# A nanobody against a helical face of a phage protein

The surface this nanobody covers, on a phage protein from Pseudomonadota, is mostly one face of a helix, hydrophobic toward one end and charged toward the other, bordered by a strand and a loop.

Target sequence: MQKLTLDYIKSLIVNADYQRFGDALTVCVLTLKNGFTVTGESACINKADFDADIGQKIAYDNAVEKIWQLEGYLAVQRKYEAAL

Starting nanobody: QVQLVESGGGSVQAGGSLRLSCAASGQTSSIRALGWFRQAPGKEREGVAALFVASGFTYYADSVKGRFTVSLDNAKNTVYLQMNSLKPEDTALYYCAAARVNSYRLLSPESYDYWGQGTQVTVSA

Numbering is sequential along each chain and follows no antibody scheme. The structures, and every verdict on whether a mutation strengthens, weakens or maintains binding, come from computation rather than experiment. Each variant is built on the best design so far, the baseline, and compared with it.

At the start, Phe52 and Phe57 of the binder's CDR2 lie against target Ile54 and Lys57. From CDR3, Tyr104 reaches between the helix and the strand, while Arg105 pairs with target Asp49. Arg32 of CDR1 forms a salt bridge with target Glu65.

## The acidic patch and the aromatic cluster

The first variant, R32E/S55R, is predicted to be very harmful. It yields no reliable bound structure, so only the old contacts can guide us. Glutamate at binder position 32 would face target Glu65 with a like charge, and arginine may crowd the spot where binder Ser55 meets target Tyr60. Either could be responsible.

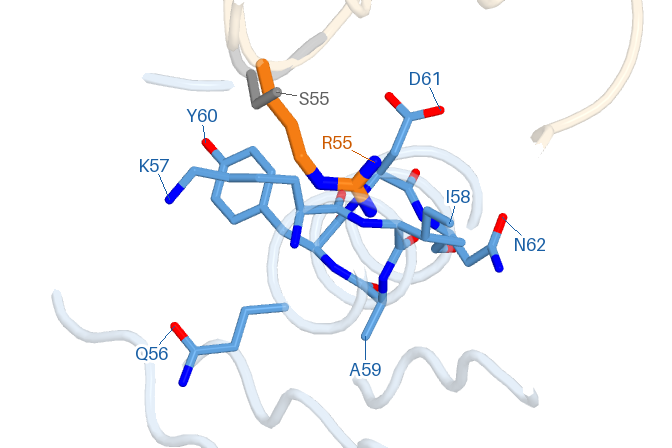
S55R is overlaid on the earlier pose near target Lys57, Tyr60 and Asp61, with the old side chain gray, the new one orange and target residues blue. In every panel, a dashed line is a polar contact in that particular model; the text follows the consensus of the predictions, so the two can differ.

F52Y/Y104L is inferior by the score. Binder Tyr104 fills a niche lined by target Ser42, Cys44, Phe50, Ile54, Gly55 and Ile58. Leucine reaches only Cys44, Ile54 and Ile58, and gives up the hydrogen bond to Ser42. Binder Tyr52, meanwhile, trades target Ile54 and Lys57 for Asp61. New polar contacts to Asp61 elsewhere apparently fail to repay the thinner packing.

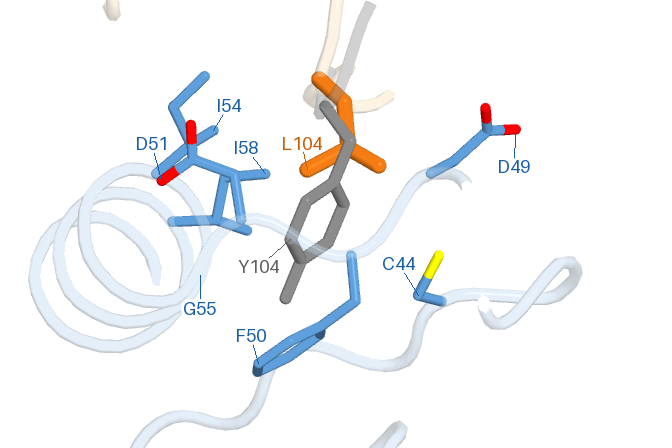
Y104L is shown among target Cys44, Phe50, Ile54 and Ile58.

On its own, F57A is predicted to do great harm. The binder's ring covers target Ile54 and Lys57, and without it the complex cannot be modelled with confidence. A methyl group is probably too small to cover that surface.

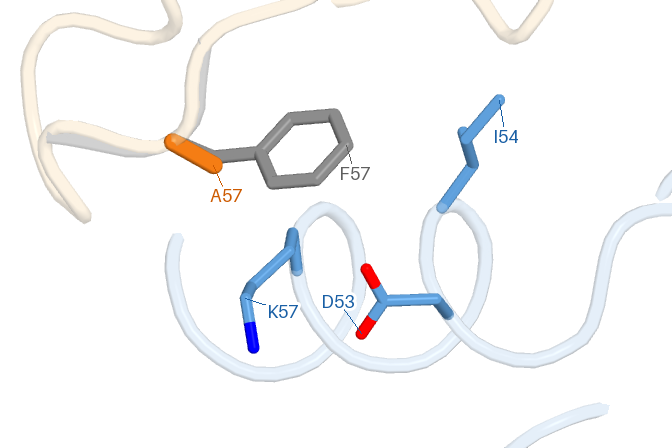
F57A is superimposed on the earlier pose beside target Asp53, Ile54 and Lys57.

S55P/F57I scores as far inferior, with no dependable placement on the target. Isoleucine keeps binder position 57 hydrophobic but lacks the flat ring, while proline at 55 may distort the CDR2 turn next to target Tyr60. The two effects cannot be separated.

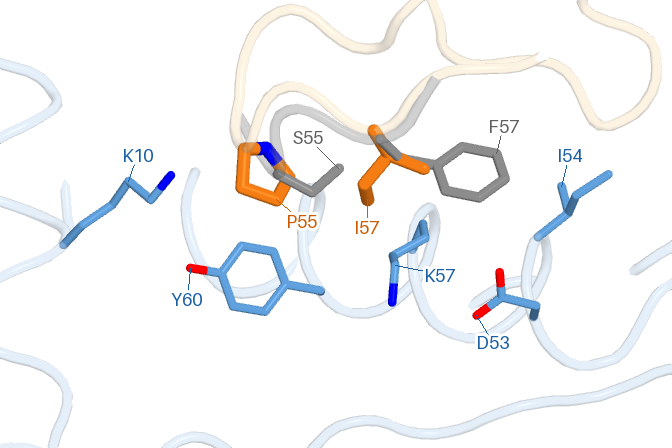
F57I and S55P are laid onto the earlier pose with target Lys10, Ile54, Lys57 and Tyr60.

## CDR1 and the far end of the helix

S29F/R32G is predicted to be helpful and becomes the baseline. Binder Ser29 has no stable partner, whereas Phe29 rests against target Trp68. Gly32 gives up the salt bridge to target Glu65 and only grazes Asp61, which gains a backbone hydrogen bond with binder Ala54. The aromatic contact plausibly outweighs the lost charge pair, though neither mutation is tested alone here.

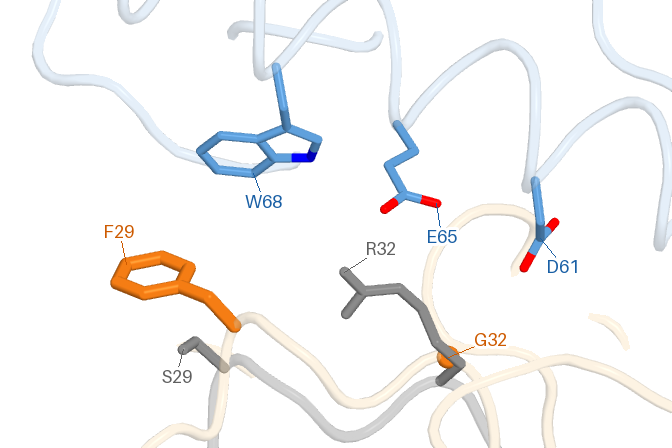
R32G and S29F appear with target Asp61, Glu65 and Trp68.

By the score, F29E/F57Y is far inferior to this new baseline. No trustworthy complex emerges. Glutamate puts a charge where the binder's ring lay on target Trp68, and tyrosine adds a hydroxyl that may fit poorly near target Ile54 and Lys57.

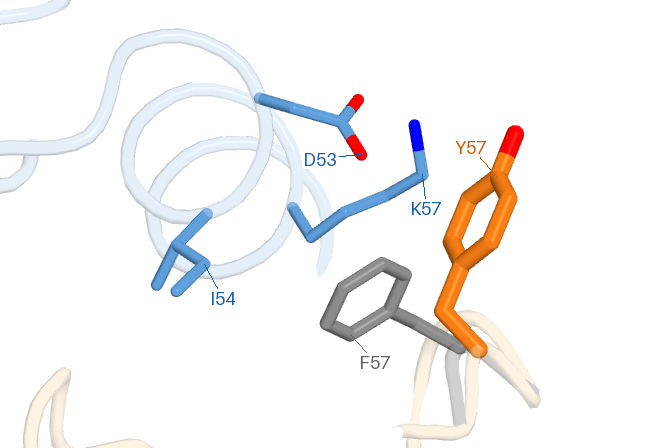
F57Y is placed on the earlier pose next to target Asp53, Ile54 and Lys57.

## CDR2 and CDR3 along the helix

F57S/R100P is predicted to be severely harmful, and leaves the binding geometry unresolved. Serine removes the binder's cover over target Ile54 and Lys57. Binder Arg100 has no lasting contact to lose, but proline there could reshape CDR3.

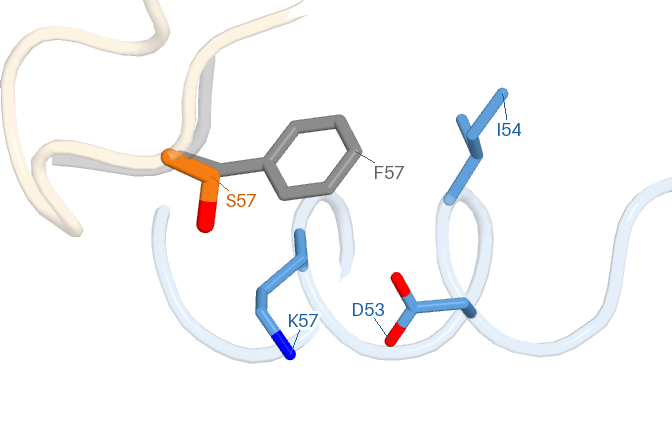
F57S is overlaid on the earlier pose by target Asp53, Ile54 and Lys57.

F52Y/Y104F comes out far inferior by the score, without a credible docked structure. The chemical changes are small: binder position 52 gains a hydroxyl beside target Ile54 and Ile58, and position 104 loses the hydroxyl suited to bonding with target Ser42. Both variants at 104 also carry F52Y, so the blame cannot be divided.

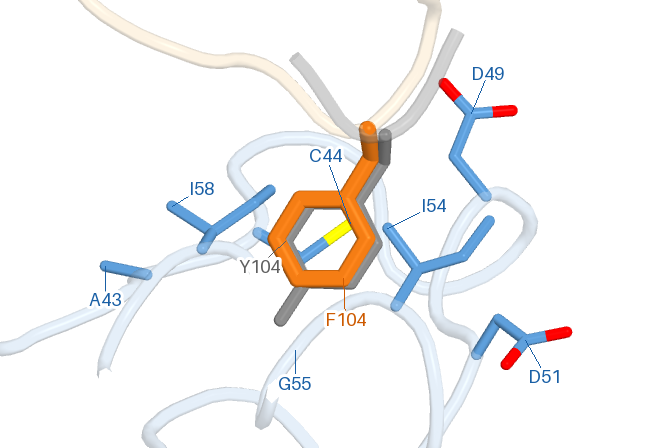
Y104F is shown with target Cys44, Asp49, Ile54, Gly55 and Ile58.

For A54H/F57Q, the prediction is strongly harmful. Binder Ala54 sits against target Asp61 and Val64, with backbone hydrogen bonds to Lys10 and Asp61, and histidine may be too bulky there. Glutamine at binder position 57 replaces a hydrophobic ring with a polar amide. No reliable model is available to check either explanation.

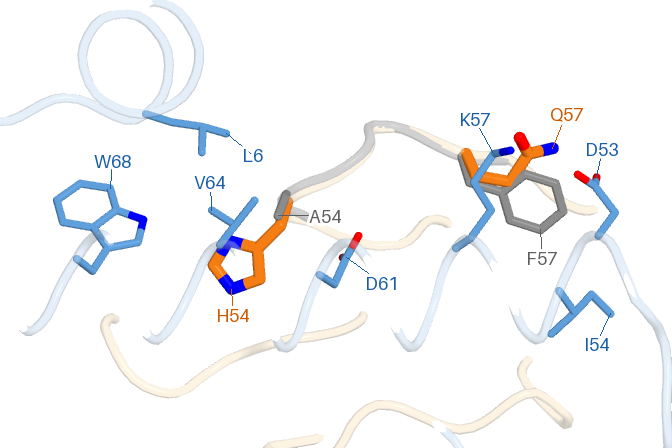
A54H and F57Q are superimposed on the earlier pose amid target Ile54, Lys57, Asp61 and Val64.

F52N/V53K is also far inferior by the score, and its position on the target is uncertain. Asparagine is unlikely to match binder Phe52 in covering target Ile54, Lys57 and Ile58. Binder Val53 only brushes target Leu6 and Asp61, so its contacts say little about the effect of lysine.

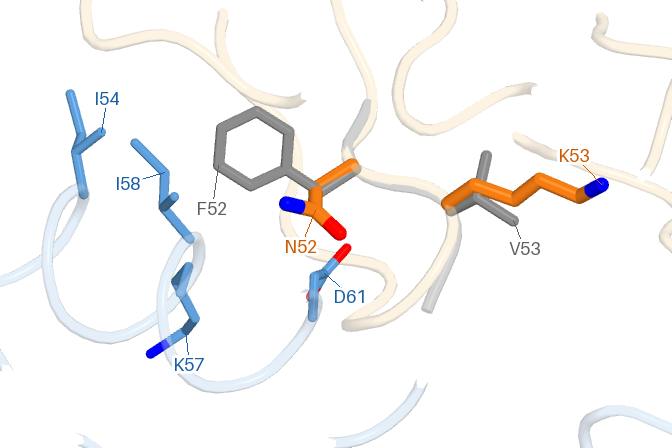
F52N and V53K are laid onto the earlier pose with target Ile54, Lys57, Ile58 and Asp61.

F57A, now made on the S29F/R32G baseline, is again predicted to be very harmful. This time there is a structure to read. Binder Ala57 still touches target Lys57 but loses Ile54. Binder Tyr59 picks up that isoleucine and hydrogen bonds to target Asp53, which seems a poor substitute for the missing ring.

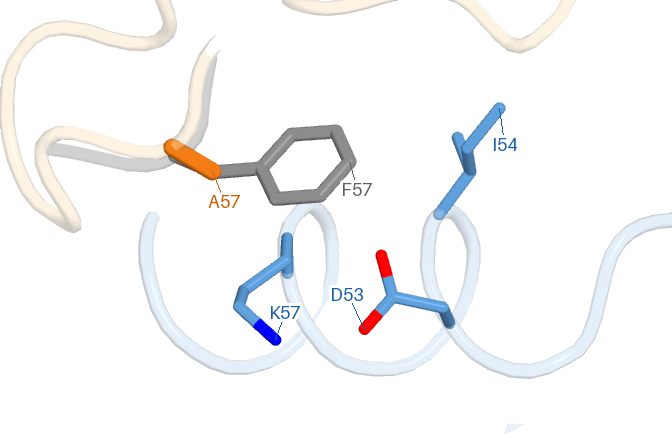
F57A is shown beside target Asp53, Ile54 and Lys57.

The single mutation S55K scores as greatly inferior. In the baseline, binder Ser55 lies against target Tyr60 and makes both side-chain and backbone hydrogen bonds with Asp61. Lysine might seem a good partner for an aspartate, yet no convincing complex forms. The site probably calls for a short hydrogen-bonding side chain.

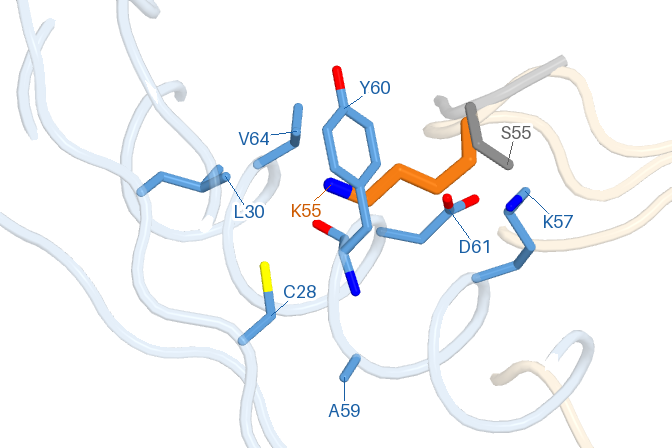
S55K is placed on the earlier pose near target Lys57, Tyr60, Asp61 and Val64.

S55E/S103R is predicted to be highly harmful, with no settled binding mode. Glutamate would bring a negative charge up to target Asp61 and, like lysine and arginine, may simply be too long for binder position 55. Binder Ser103 only skims target Ile54 and Ile58, and the part arginine plays there is unclear.

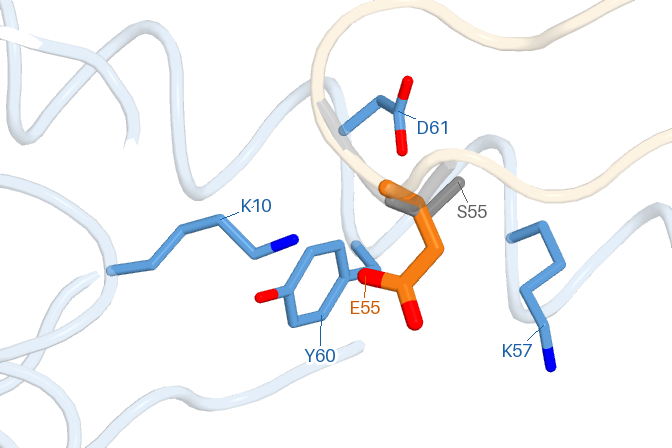
S55E is overlaid on the earlier pose with target Lys10, Lys57, Tyr60 and Asp61.

## Around target Ile58 and Asp61

V101R/N102L is superior by the score, and both mutations are carried forward. Binder Asn102 touches target Ile58 and hydrogen bonds to Asp61. Leucine forgoes that bond and nestles against both residues, which may suit the nonpolar Ile58 better. Binder position 101 has no persistent contact before or after, though an indirect effect is possible.

The neighbours adjust too. Binder Phe52 shifts from target Ile54 to Asp61. Binder Ala54 meets target Glu65 and exchanges its backbone hydrogen bond with Lys10 for one with Trp68. Binder Arg105 loses its salt bridge to target Asp49.

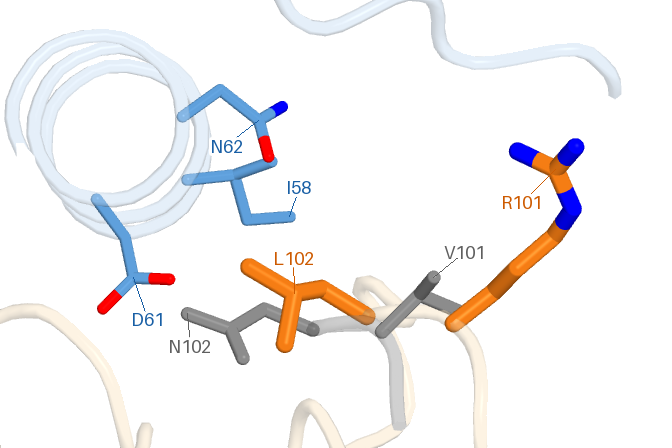
N102L and V101R appear with target Ile58, Asp61 and Asn62.

Against this baseline, F52V is predicted to be very harmful. Binder Phe52 now spans target Lys57, Ile58 and Asp61, on successive helical turns. The short, branched valine presumably cannot bridge them, and the variant has no well-defined bound position.

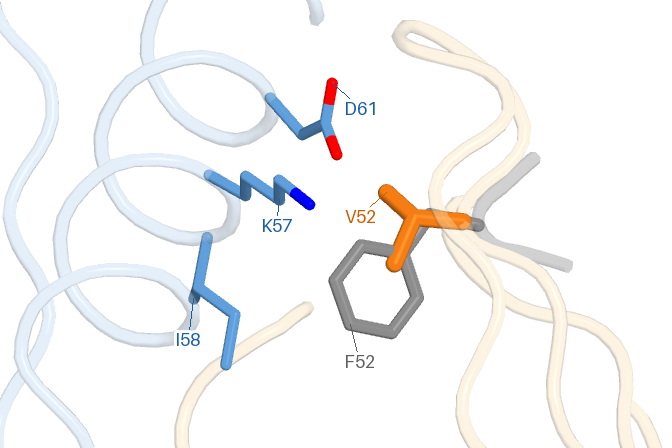
F52V is shown against target Lys57, Ile58 and Asp61.

F57W/L102Y is far inferior by the score. Binder Tyr102 keeps the leucine's partners, adds target Asn62 and hydrogen bonds to Asp61. However, binder Trp57 and Tyr59 both lose target Ile54, and binder Tyr104 no longer sits snugly against target Ser42. The larger rings may unseat the hydrophobic end of the interface.

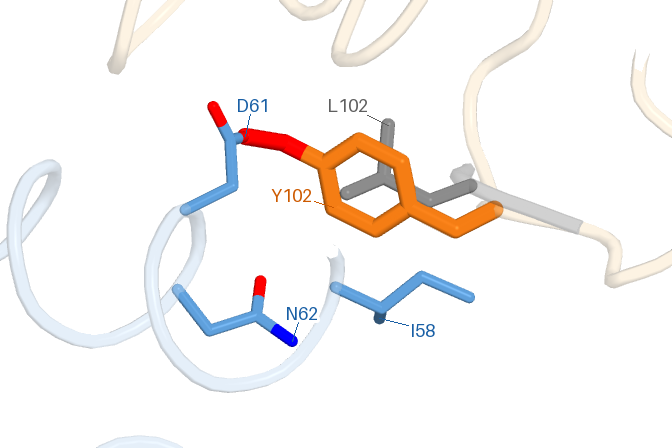
L102Y is shown beside target Ile58, Asp61 and Asn62.

G32R is predicted to be helpful and is kept. Binder Gly32 by now has no regular contact, while the restored arginine forms a salt bridge with target Asp61, hydrogen bonds to Asn62 and lies along Glu65. A long, positive side chain appears to suit this acidic patch, which suggests that the earlier gain from S29F/R32G came despite the glycine.

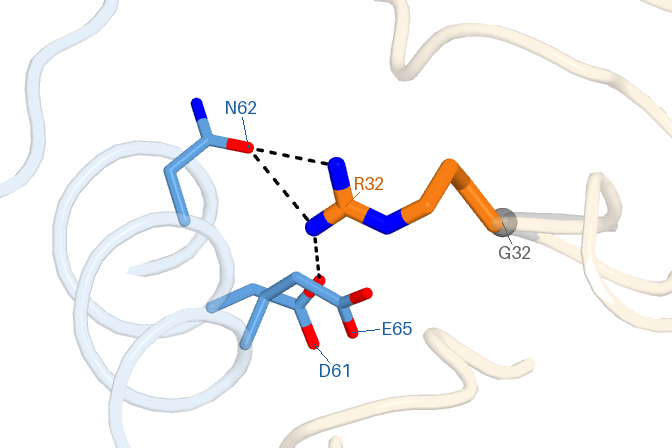
G32R appears with target Asp61, Asn62 and Glu65.

## The interface as a whole

This last variant is the best of the run and is far superior to the start by the score. Its net mutations are S29F/V101R/N102L, and its interface is modelled with confidence.

Final nanobody: QVQLVESGGGSVQAGGSLRLSCAASGQTFSIRALGWFRQAPGKEREGVAALFVASGFTYYADSVKGRFTVSLDNAKNTVYLQMNSLKPEDTALYYCAAARRLSYRLLSPESYDYWGQGTQVTVSA

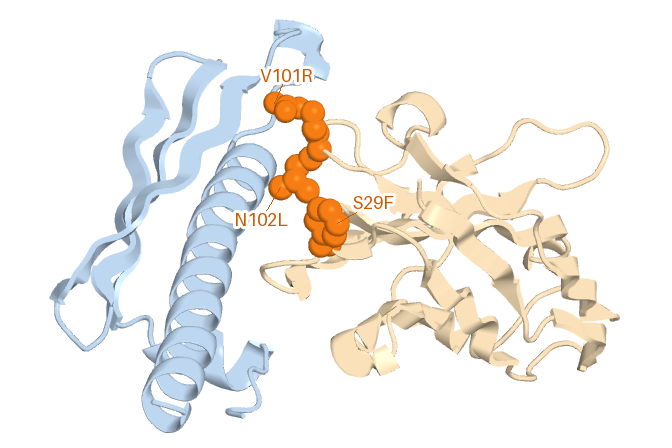
The final complex has the target in pale blue and the binder in pale orange, with side chains that differ from the start as orange spheres.

The predictions favor a binder that covers target Ile54, Lys57 and Ile58 with closely fitted hydrophobic side chains: phenylalanine at 52 and 57, leucine at 102, and a tyrosine at 104 that also hydrogen bonds to target Ser42. Around target Asp61, they favor a compact CDR2 turn with Ala54 and Ser55, plus the positive charge of binder Arg32.

Single mutations support the binder's Arg32, Phe52, Ser55 and Phe57, while the other preferences rest on contacts and paired changes. Binder Phe29 and Arg101 arrive in favorable variants, but neither has a steady contact in the final model. The predictions argue against shrinking the CDR2 rings or placing long, charged side chains at binder position 55. Even exchanging one aromatic for another at binder positions 52, 57 or 104 is disfavored in every combination tried.